# Fitting a Minibinder to a WhiB Regulator

An arginine projects from a helix of the target, a WhiB family transcriptional regulator from an unclassified Streptomyces. Like any arginine, it offers a charged tip for salt bridges and hydrogen bonds, and a hydrocarbon stem for packing.

Target sequence: MNRPPAVYQDADKIPFPVFSSPTACRRSPHLFSHDRLTTPTAQADTEQAKRLCAGCPIAASCLKWALAHPSETRVGVWAGTTTRQRAHLRRRLAGRLGTRWVSVIAHRDQRRQPHATRVARSTQAKSAA

Starting minibinder, 63 residues: NKVSFSKLSEEEQKSIAKEVIEELGLDMDPDELVKIGKKLEKEQPFDKDIKISLRIYAFVESL

Structure prediction before any mutation:
């Protein structure tokens, strides 16, 4: 039985992105897992994690997933964002798209056809799906 | 040690915005992304790597 808050209804329709090779966060998880940025080490690791996400081919999809799944992304760096940044971004989405912004995005993706909602690049590099 | 996005020259701001738009495949005017970036920097400081923050905001605004 799962009854997500109404805000996050249809979050399961925003899939975690799949990629055919290991991403940097899978190779160096310690950089991404800091709960707080109170020490110089945590700050430096977080900066490095953000640089690695900047080069990640699935960063945009990762961000969309992470924003739609707050309980799964309570801590750490996801798609170059900290927990504080993600909270801010969710508030911006809610203000622009309404309190049910996750459902709005999920249904737009389905209605727009996958090729119409993709990044405009004609990528031949498929994710691992 | 990074300068803020708002303190970059207009040419630098537009160049970064164009890179972000191209990399994300957005249908967005670079001048509009520059305006968005300046506005959002007032709300939350950008990362040291300015392009990281701008990419995040551009993508979120495109959703």

That residue, target Arg92, initially meets binder Leu40 and Glu43 from helix 2 and Glu61 from helix 3. Each mutant below is made from, and compared with, the baseline, meaning the best design so far. All structures and changes in binding are computed predictions, with no measurement to confirm them.

## 1. Val60 to Leu

Binder Val60, in helix 3, rests against target Leu89 and Leu93, and its backbone hydrogen-bonds to target Arg96. With leucine here, the mutant scores about level with the baseline, so valine stays.

Leucine keeps those contacts and reaches target Arg92, while binder Glu61 loses a backbone hydrogen bond. The site seems to tolerate an extra carbon without rewarding it.

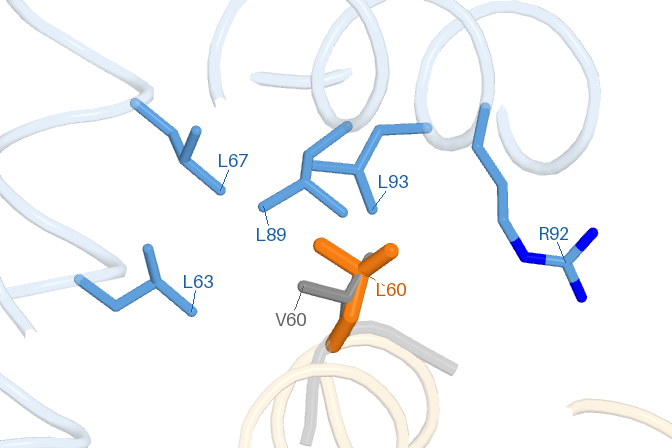
Val60 to Leu, with the old side chain gray, the new one orange, and target residues including Leu89, Arg92 and Leu93 blue. The close-ups each come from a single predicted structure, whose polar contacts are dashed; the text counts only contacts that most of the models share.

## 2. Leu40 to Gln, Gln44 to Leu, Leu63 to Val

Binder Leu40 touches target Arg92, loop residue Gln44 touches target His88, and the binder's terminal Leu63 lies against target Lys64, Leu93 and Ile105. Together the mutations are expected to hurt badly.

Positions 40 and 44 keep their partners, but Val63 loses target Lys64 and Leu93. The shorter side chain may be responsible, though it is not tested alone.

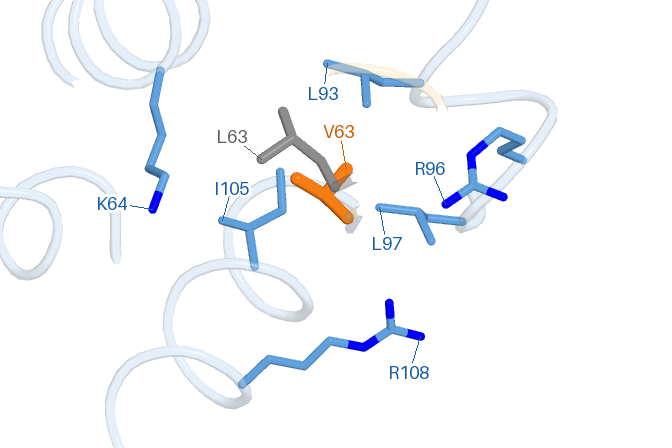
Binder Leu63 to Val, near target Lys64, Leu93, Arg96 and Ile105.

## 3. Glu22 to Gln, Gln44 to Glu, Phe59 to Gln

Binder Glu22, in helix 1, has no lasting contact with the target. Gln44 leans on target His88, and Phe59 in helix 3 covers target Ala60, Leu63 and Lys64. This mutant comes out ahead in the prediction and becomes the baseline.

Glu44 adds a salt bridge to target Arg84, Gln59 keeps only target Ala60, and Gln22 remains uninvolved. The new charge pair is a plausible contributor, but the credit cannot be divided.

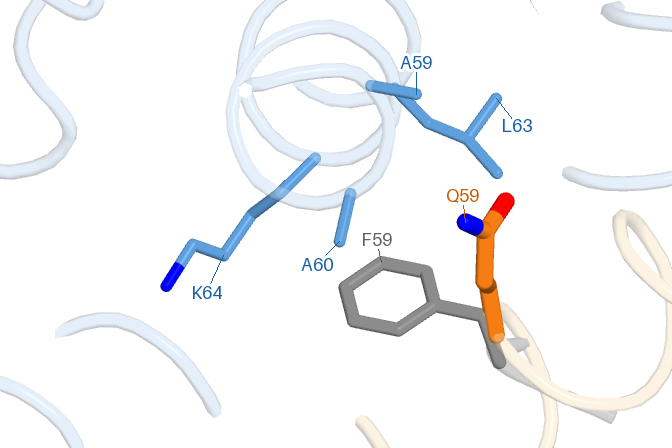
Phe59 to Gln, beside target Ala60, Leu63 and Lys64.

## 4. Gln59 to Ile, Val60 to Lys, Glu61 to Asn

Along binder helix 3, Gln59 touches target Ala60, Val60 meets target Leu89 and Leu93, and Glu61 pairs with target Arg92 and Arg96. The mutant scores far below the baseline and is dropped.

Ile59 packs more broadly, but Lys60 brings positive charge close to target Arg92, and Asn61 forms no salt bridges. Repulsion combined with lost attraction is a likely cause.

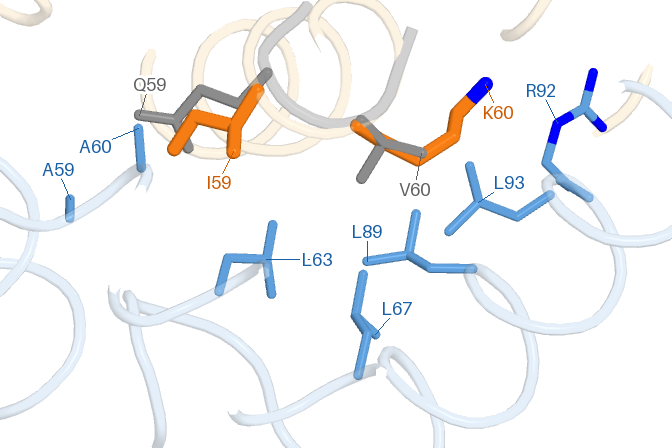
Val60 to Lys and Gln59 to Ile, with target Ala60, Leu89, Arg92 and Leu93.

## 5. Ile52 to Leu

Binder Ile52, in helix 3, lies against target Lys50 and Arg51. Changing it to leucine is expected to hurt, and isoleucine is retained.

Leu52 trades target Arg51 for Ala54. Because these side chains are isomers, shape probably matters here: isoleucine branches closer to the backbone and may fit the surface better.

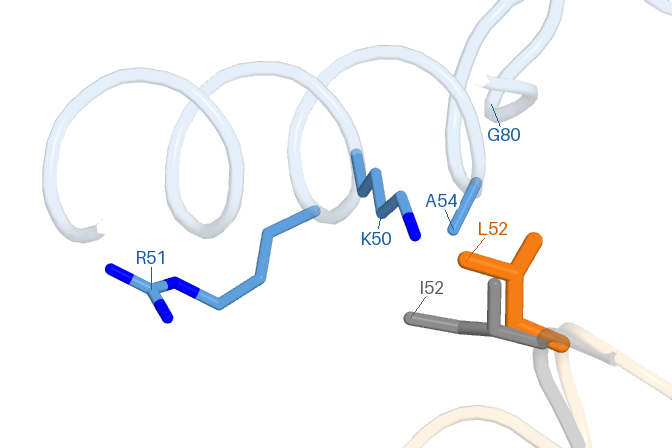
Ile52 to Leu, near target Lys50, Arg51 and Ala54.

## 6. Lys39 to Glu, Glu61 to Gln

Binder Lys39, in helix 2, sits near the similarly charged target Arg92, while Glu61 forms salt bridges with target Arg92 and Arg96. The mutant scores above the baseline, and both mutations carry forward.

Glu39 now pairs with target Arg92, which binder Ile36 also touches. Gln61 lies along target Arg96 and hydrogen-bonds to it through the backbone. Turning repulsion into attraction may outweigh the bridges lost at 61, although neither mutation is isolated.

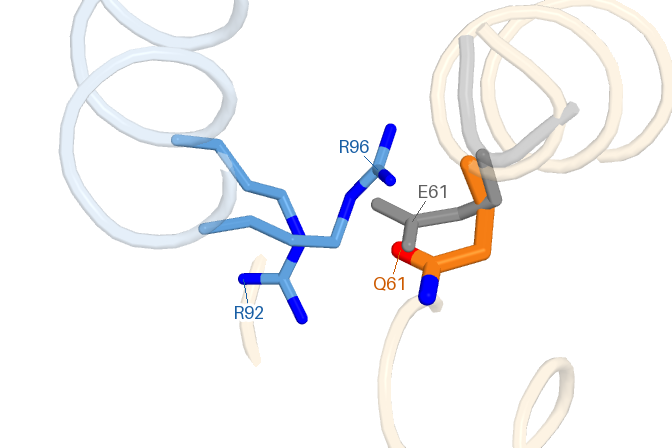
Glu61 to Gln, with target Arg92 and Arg96.

## 7. Ile36 to Leu, Glu44 to Ser, Gln61 to Glu

Binder Ile36, in helix 2, contacts target Arg92, Glu44 pairs with target Arg84, and Gln61 lies along target Arg96. The combination falls behind in the prediction and is set aside.

Glu61 regains a salt bridge to target Arg96, but Ser44 loses target Arg84 and Leu36 only grazes its arginine. The restored charge apparently cannot cover those losses.

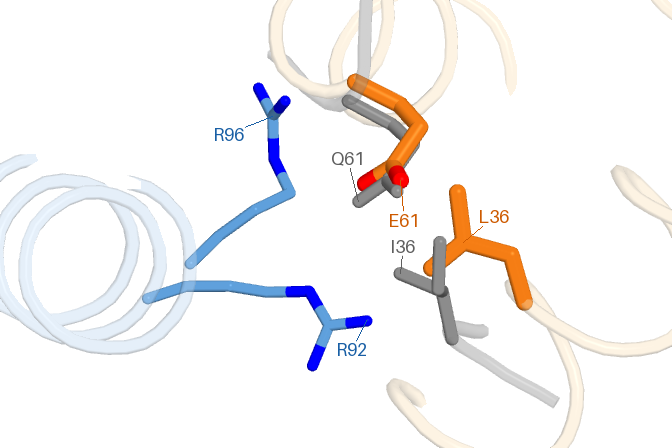
Gln61 to Glu and Ile36 to Leu, beside target Arg92 and Arg96.

## 8. Ile36 to Ser, Glu39 to Ile, Leu40 to Arg

Binder Ile36 and Glu39 both engage target Arg92, while Leu40 now only brushes target His88, Leu89 and Arg92. The prediction puts this mutant far behind, leaving the baseline unchanged.

The binder shifts position, neither Ile39 nor Arg40 finds a stable partner, and the salt bridges from positions 39 and 44 disappear. Removing an acid and adding a base probably suits this arginine-rich surface poorly.

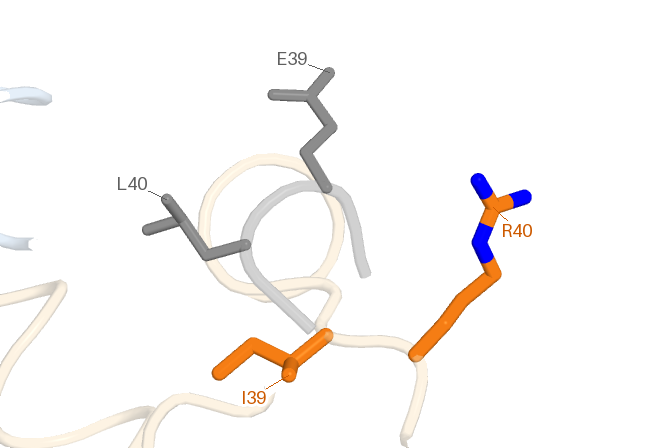
Leu40 to Arg and Glu39 to Ile, with the old binder overlaid on the new pose.

## 9. Glu43 to Phe, Gln59 to Phe

Binder Glu43 rests on target His88, and Gln59 on target Ala60. With phenylalanine at both positions, the mutant scores below the baseline and is not kept.

Phe43 still touches target His88, and Phe59 adds target Leu63. These contacts do not explain the decline, though losing negative charge near a basic surface might.

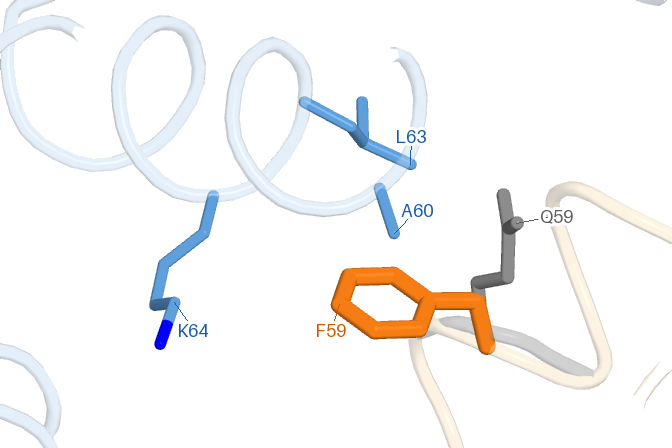
Gln59 to Phe, near target Ala60, Leu63 and Lys64.

## 10. Leu40 to Val, Lys48 to Arg, Ile52 to Phe

Binder Leu40 makes only glancing contact, loop residue Lys48 pairs with target Glu47, and Ile52 lies on target Lys50 and Arg51. These mutations are expected to hurt, so the baseline stands.

Val40 meets target His88 and Arg92, and Arg48 preserves the salt bridge. Phe52 leaves target Arg51 for Ala54 and Gly80. The resemblance to mutant 5 suggests, without proving, a poorer fit at 52.

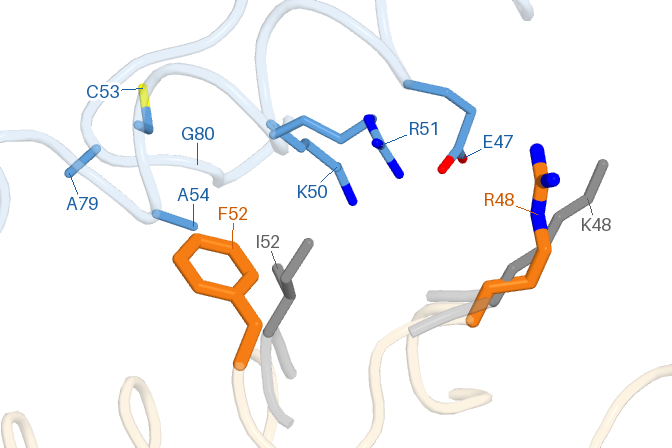
Ile52 to Phe and Lys48 to Arg, with target Glu47, Lys50, Arg51, Ala54 and Gly80.

## 11. Asp47 to Asn, Gln61 to Met

Asp47, in the binder's loop, forms a salt bridge with target Lys50, and Gln61 contacts target Arg96. The mutant comes out far behind in the prediction and is discarded.

Met61 reaches target Leu89 and Leu93, but neutral Asn47 loses target Lys50, and binder Glu44 loses its bridge too. Weaker anchoring of the loop is one reasonable reading.

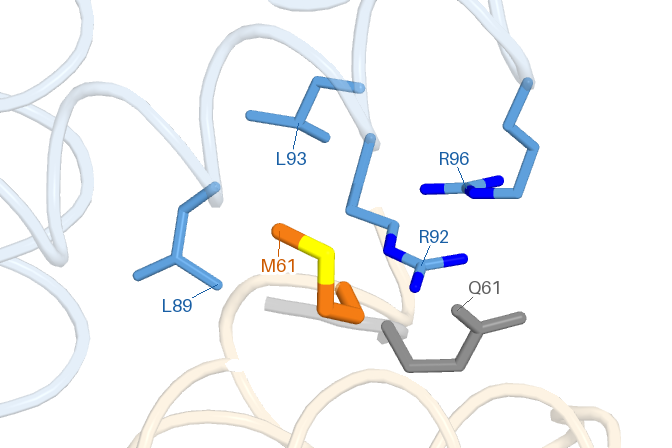
Gln61 to Met, among target Leu89, Arg92, Leu93 and Arg96.

## 12. Ile52 to Asp, Arg55 to Phe

In binder helix 3, Ile52 sits against target Lys50 and Arg51, while Arg55 skims target Ala54. This pair scores far below the baseline, and neither mutation is kept.

Asp52 hardly reaches the target, Phe55 has no lasting contact, and binder Lys48 loses target Glu47. Despite the basic residues nearby, position 52 seems to need hydrophobic packing more than negative charge.

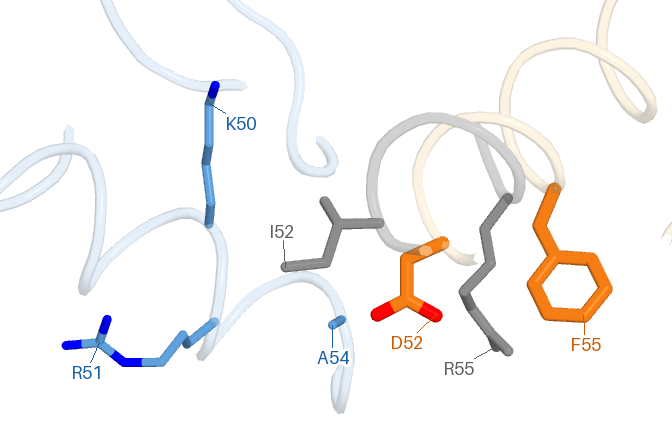
Ile52 to Asp and Arg55 to Phe, near target Lys50, Arg51 and Ala54.

## 13. Leu40 to Asn

Binder Leu40 sits loosely beside target His88, Leu89 and Arg92. Asparagine here is expected to help, and this mutant becomes the baseline.

Asn40 hydrogen-bonds to target His88 and Arg92. Further hydrogen bonds join binder Glu43, Asp47 and Arg55 to target His88, Gln85 and the Ala54 backbone, respectively. As the only mutation, Asn40 earns the credit, probably because its short amide satisfies polar groups that leucine cannot.

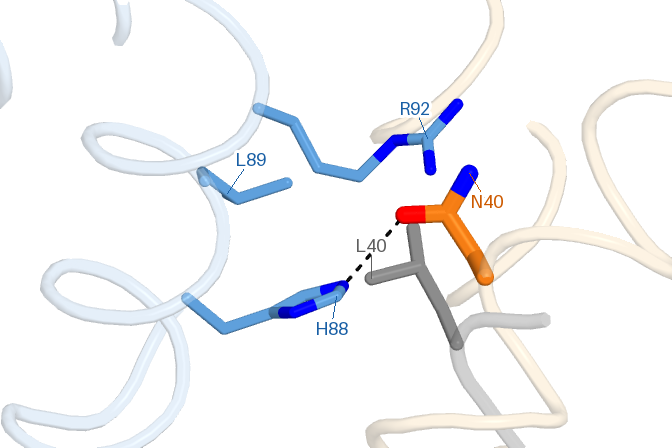
Leu40 to Asn, beside target His88, Leu89 and Arg92.

## 14. Glu43 to Lys, Tyr57 to Trp, Val60 to Ile

Binder Glu43 hydrogen-bonds to target His88, while Tyr57 and Val60 in helix 3 share target Leu89. The mutant lands far behind in the prediction and is dropped.

Trp57 and Ile60 both touch more of the target, but Lys43 loses the hydrogen bond. Charge reversal or crowding could be to blame; broader contact does not guarantee stronger predicted binding.

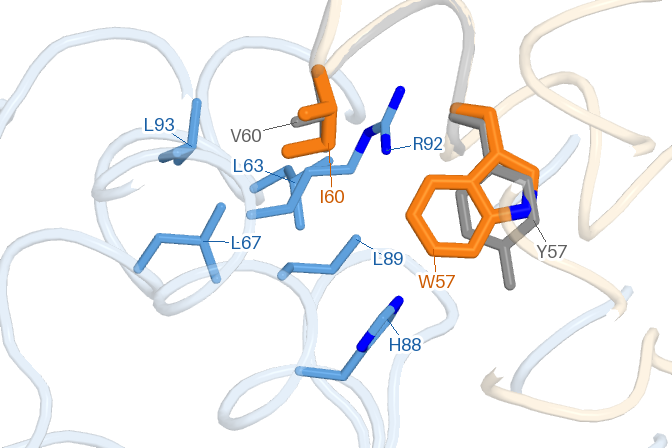
Val60 to Ile and Tyr57 to Trp, with target Leu63, His88, Leu89, Arg92 and Leu93.

## 15. Lys48 to Arg, Ile56 to Pro, Val60 to Tyr

Binder Lys48 pairs with target Glu47. In helix 3, Ile56 nestles against target Thr81 and Leu89, and Val60 against target Leu89 and Leu93. The mutations are expected to hurt severely and are not adopted.

The mutant cannot be placed reliably on the target, so its contacts are unknown. Proline may disrupt the helix, and tyrosine may be too bulky.

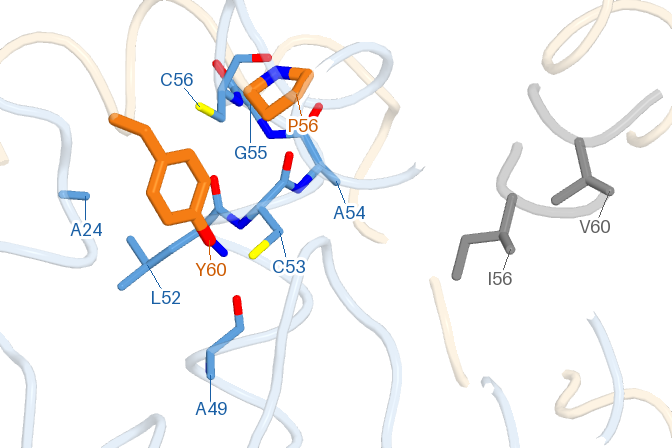
Ile56 to Pro and Val60 to Tyr, overlaid on the earlier design's pose, with target Leu52, Cys53, Ala54 and Cys56.

## 16. Glu39 to Thr, Glu44 to Tyr

Binder Glu39 and Glu44 form salt bridges with target Arg92 and Arg84, respectively. The prediction is roughly a tie, and both glutamates stay.

The mutant loses those bridges, but Tyr44 keeps the local packing and hydrogen-bonds to target Thr82. That may compensate, suggesting that neither bridge is indispensable.

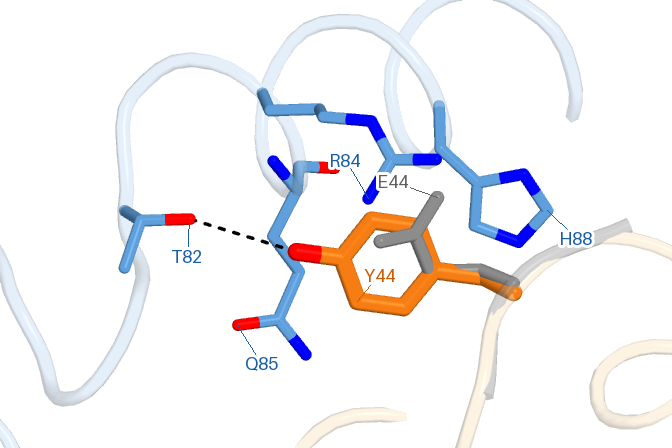
Glu44 to Tyr, among target Thr82, Arg84, Gln85 and His88.

## 17. Glu44 to Asp, Ile52 to Leu, Gln61 to Tyr

Binder Glu44 pairs with target Arg84, Ile52 touches target Lys50 and Arg51, and Gln61 meets target Arg96. Scoring far below the baseline, this mutant is set aside.

The new residues keep those partners, but binder Asp47 loses its hydrogen bond and Lys48 its salt bridge. Leu52 was unfavorable alone and may contribute, yet the contacts do not clearly explain so large a drop.

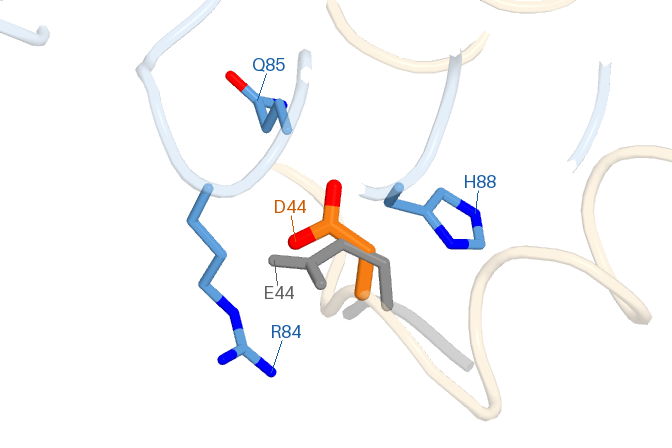
Glu44 to Asp, near target Arg84, Gln85 and His88.

## 18. Ser62 to Gln

Binder Ser62, at the end of helix 3, lightly brushes target Arg112. Glutamine is expected to make little difference, so serine remains.

Gln62 finds no regular partner, suggesting that this side chain contributes little to the interface.

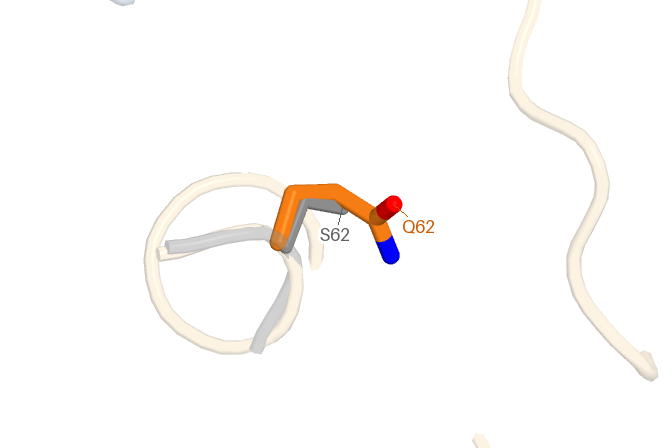
Ser62 to Gln on the binder.

## What the predictions favor

The best design is mutant 13, which scores far above the start. It carries Glu22 to Gln, Lys39 to Glu, Leu40 to Asn, Gln44 to Glu, Phe59 to Gln and Glu61 to Gln.

Final sequence: NKVSFSKLSEEEQKSIAKEVIQELGLDMDPDELVKIGKENEKEEPFDKDIKISLRIYAQVQSL

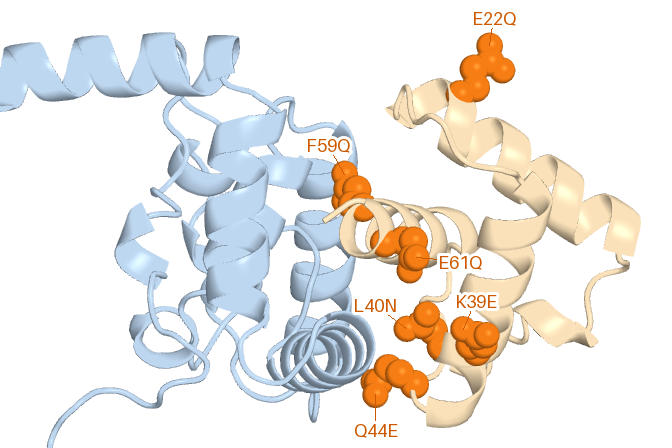
The final complex, with the target pale blue, the binder pale orange, and side chains that differ from the start as orange spheres.

Facing target Arg84, His88 and Arg92, the predictions favor acidic or hydrogen-bonding side chains. Binder Asn40 has the clearest support. Glutamates at 39, 43 and 44 accompany it, although Thr39 with Tyr44 does about as well. In the binder's loop, Asp47 and Lys48 complement the charges of target Lys50 and Glu47.

From helix 3 to the binder's end, the predictions favor well-fitted aliphatic residues: isoleucine at 52 and 56, valine or leucine at 60, and leucine at 63. Glutamine serves at 59 and 61. Apart from Asn40, Ile52 and the choice at 60, these preferences rest on grouped mutations and are less certain.

The predictions disfavor reshaping binder position 52, along with combinations that add positive charge near target His88 and Arg92, neutralize binder Asp47, shorten binder Leu63 or put proline in helix 3.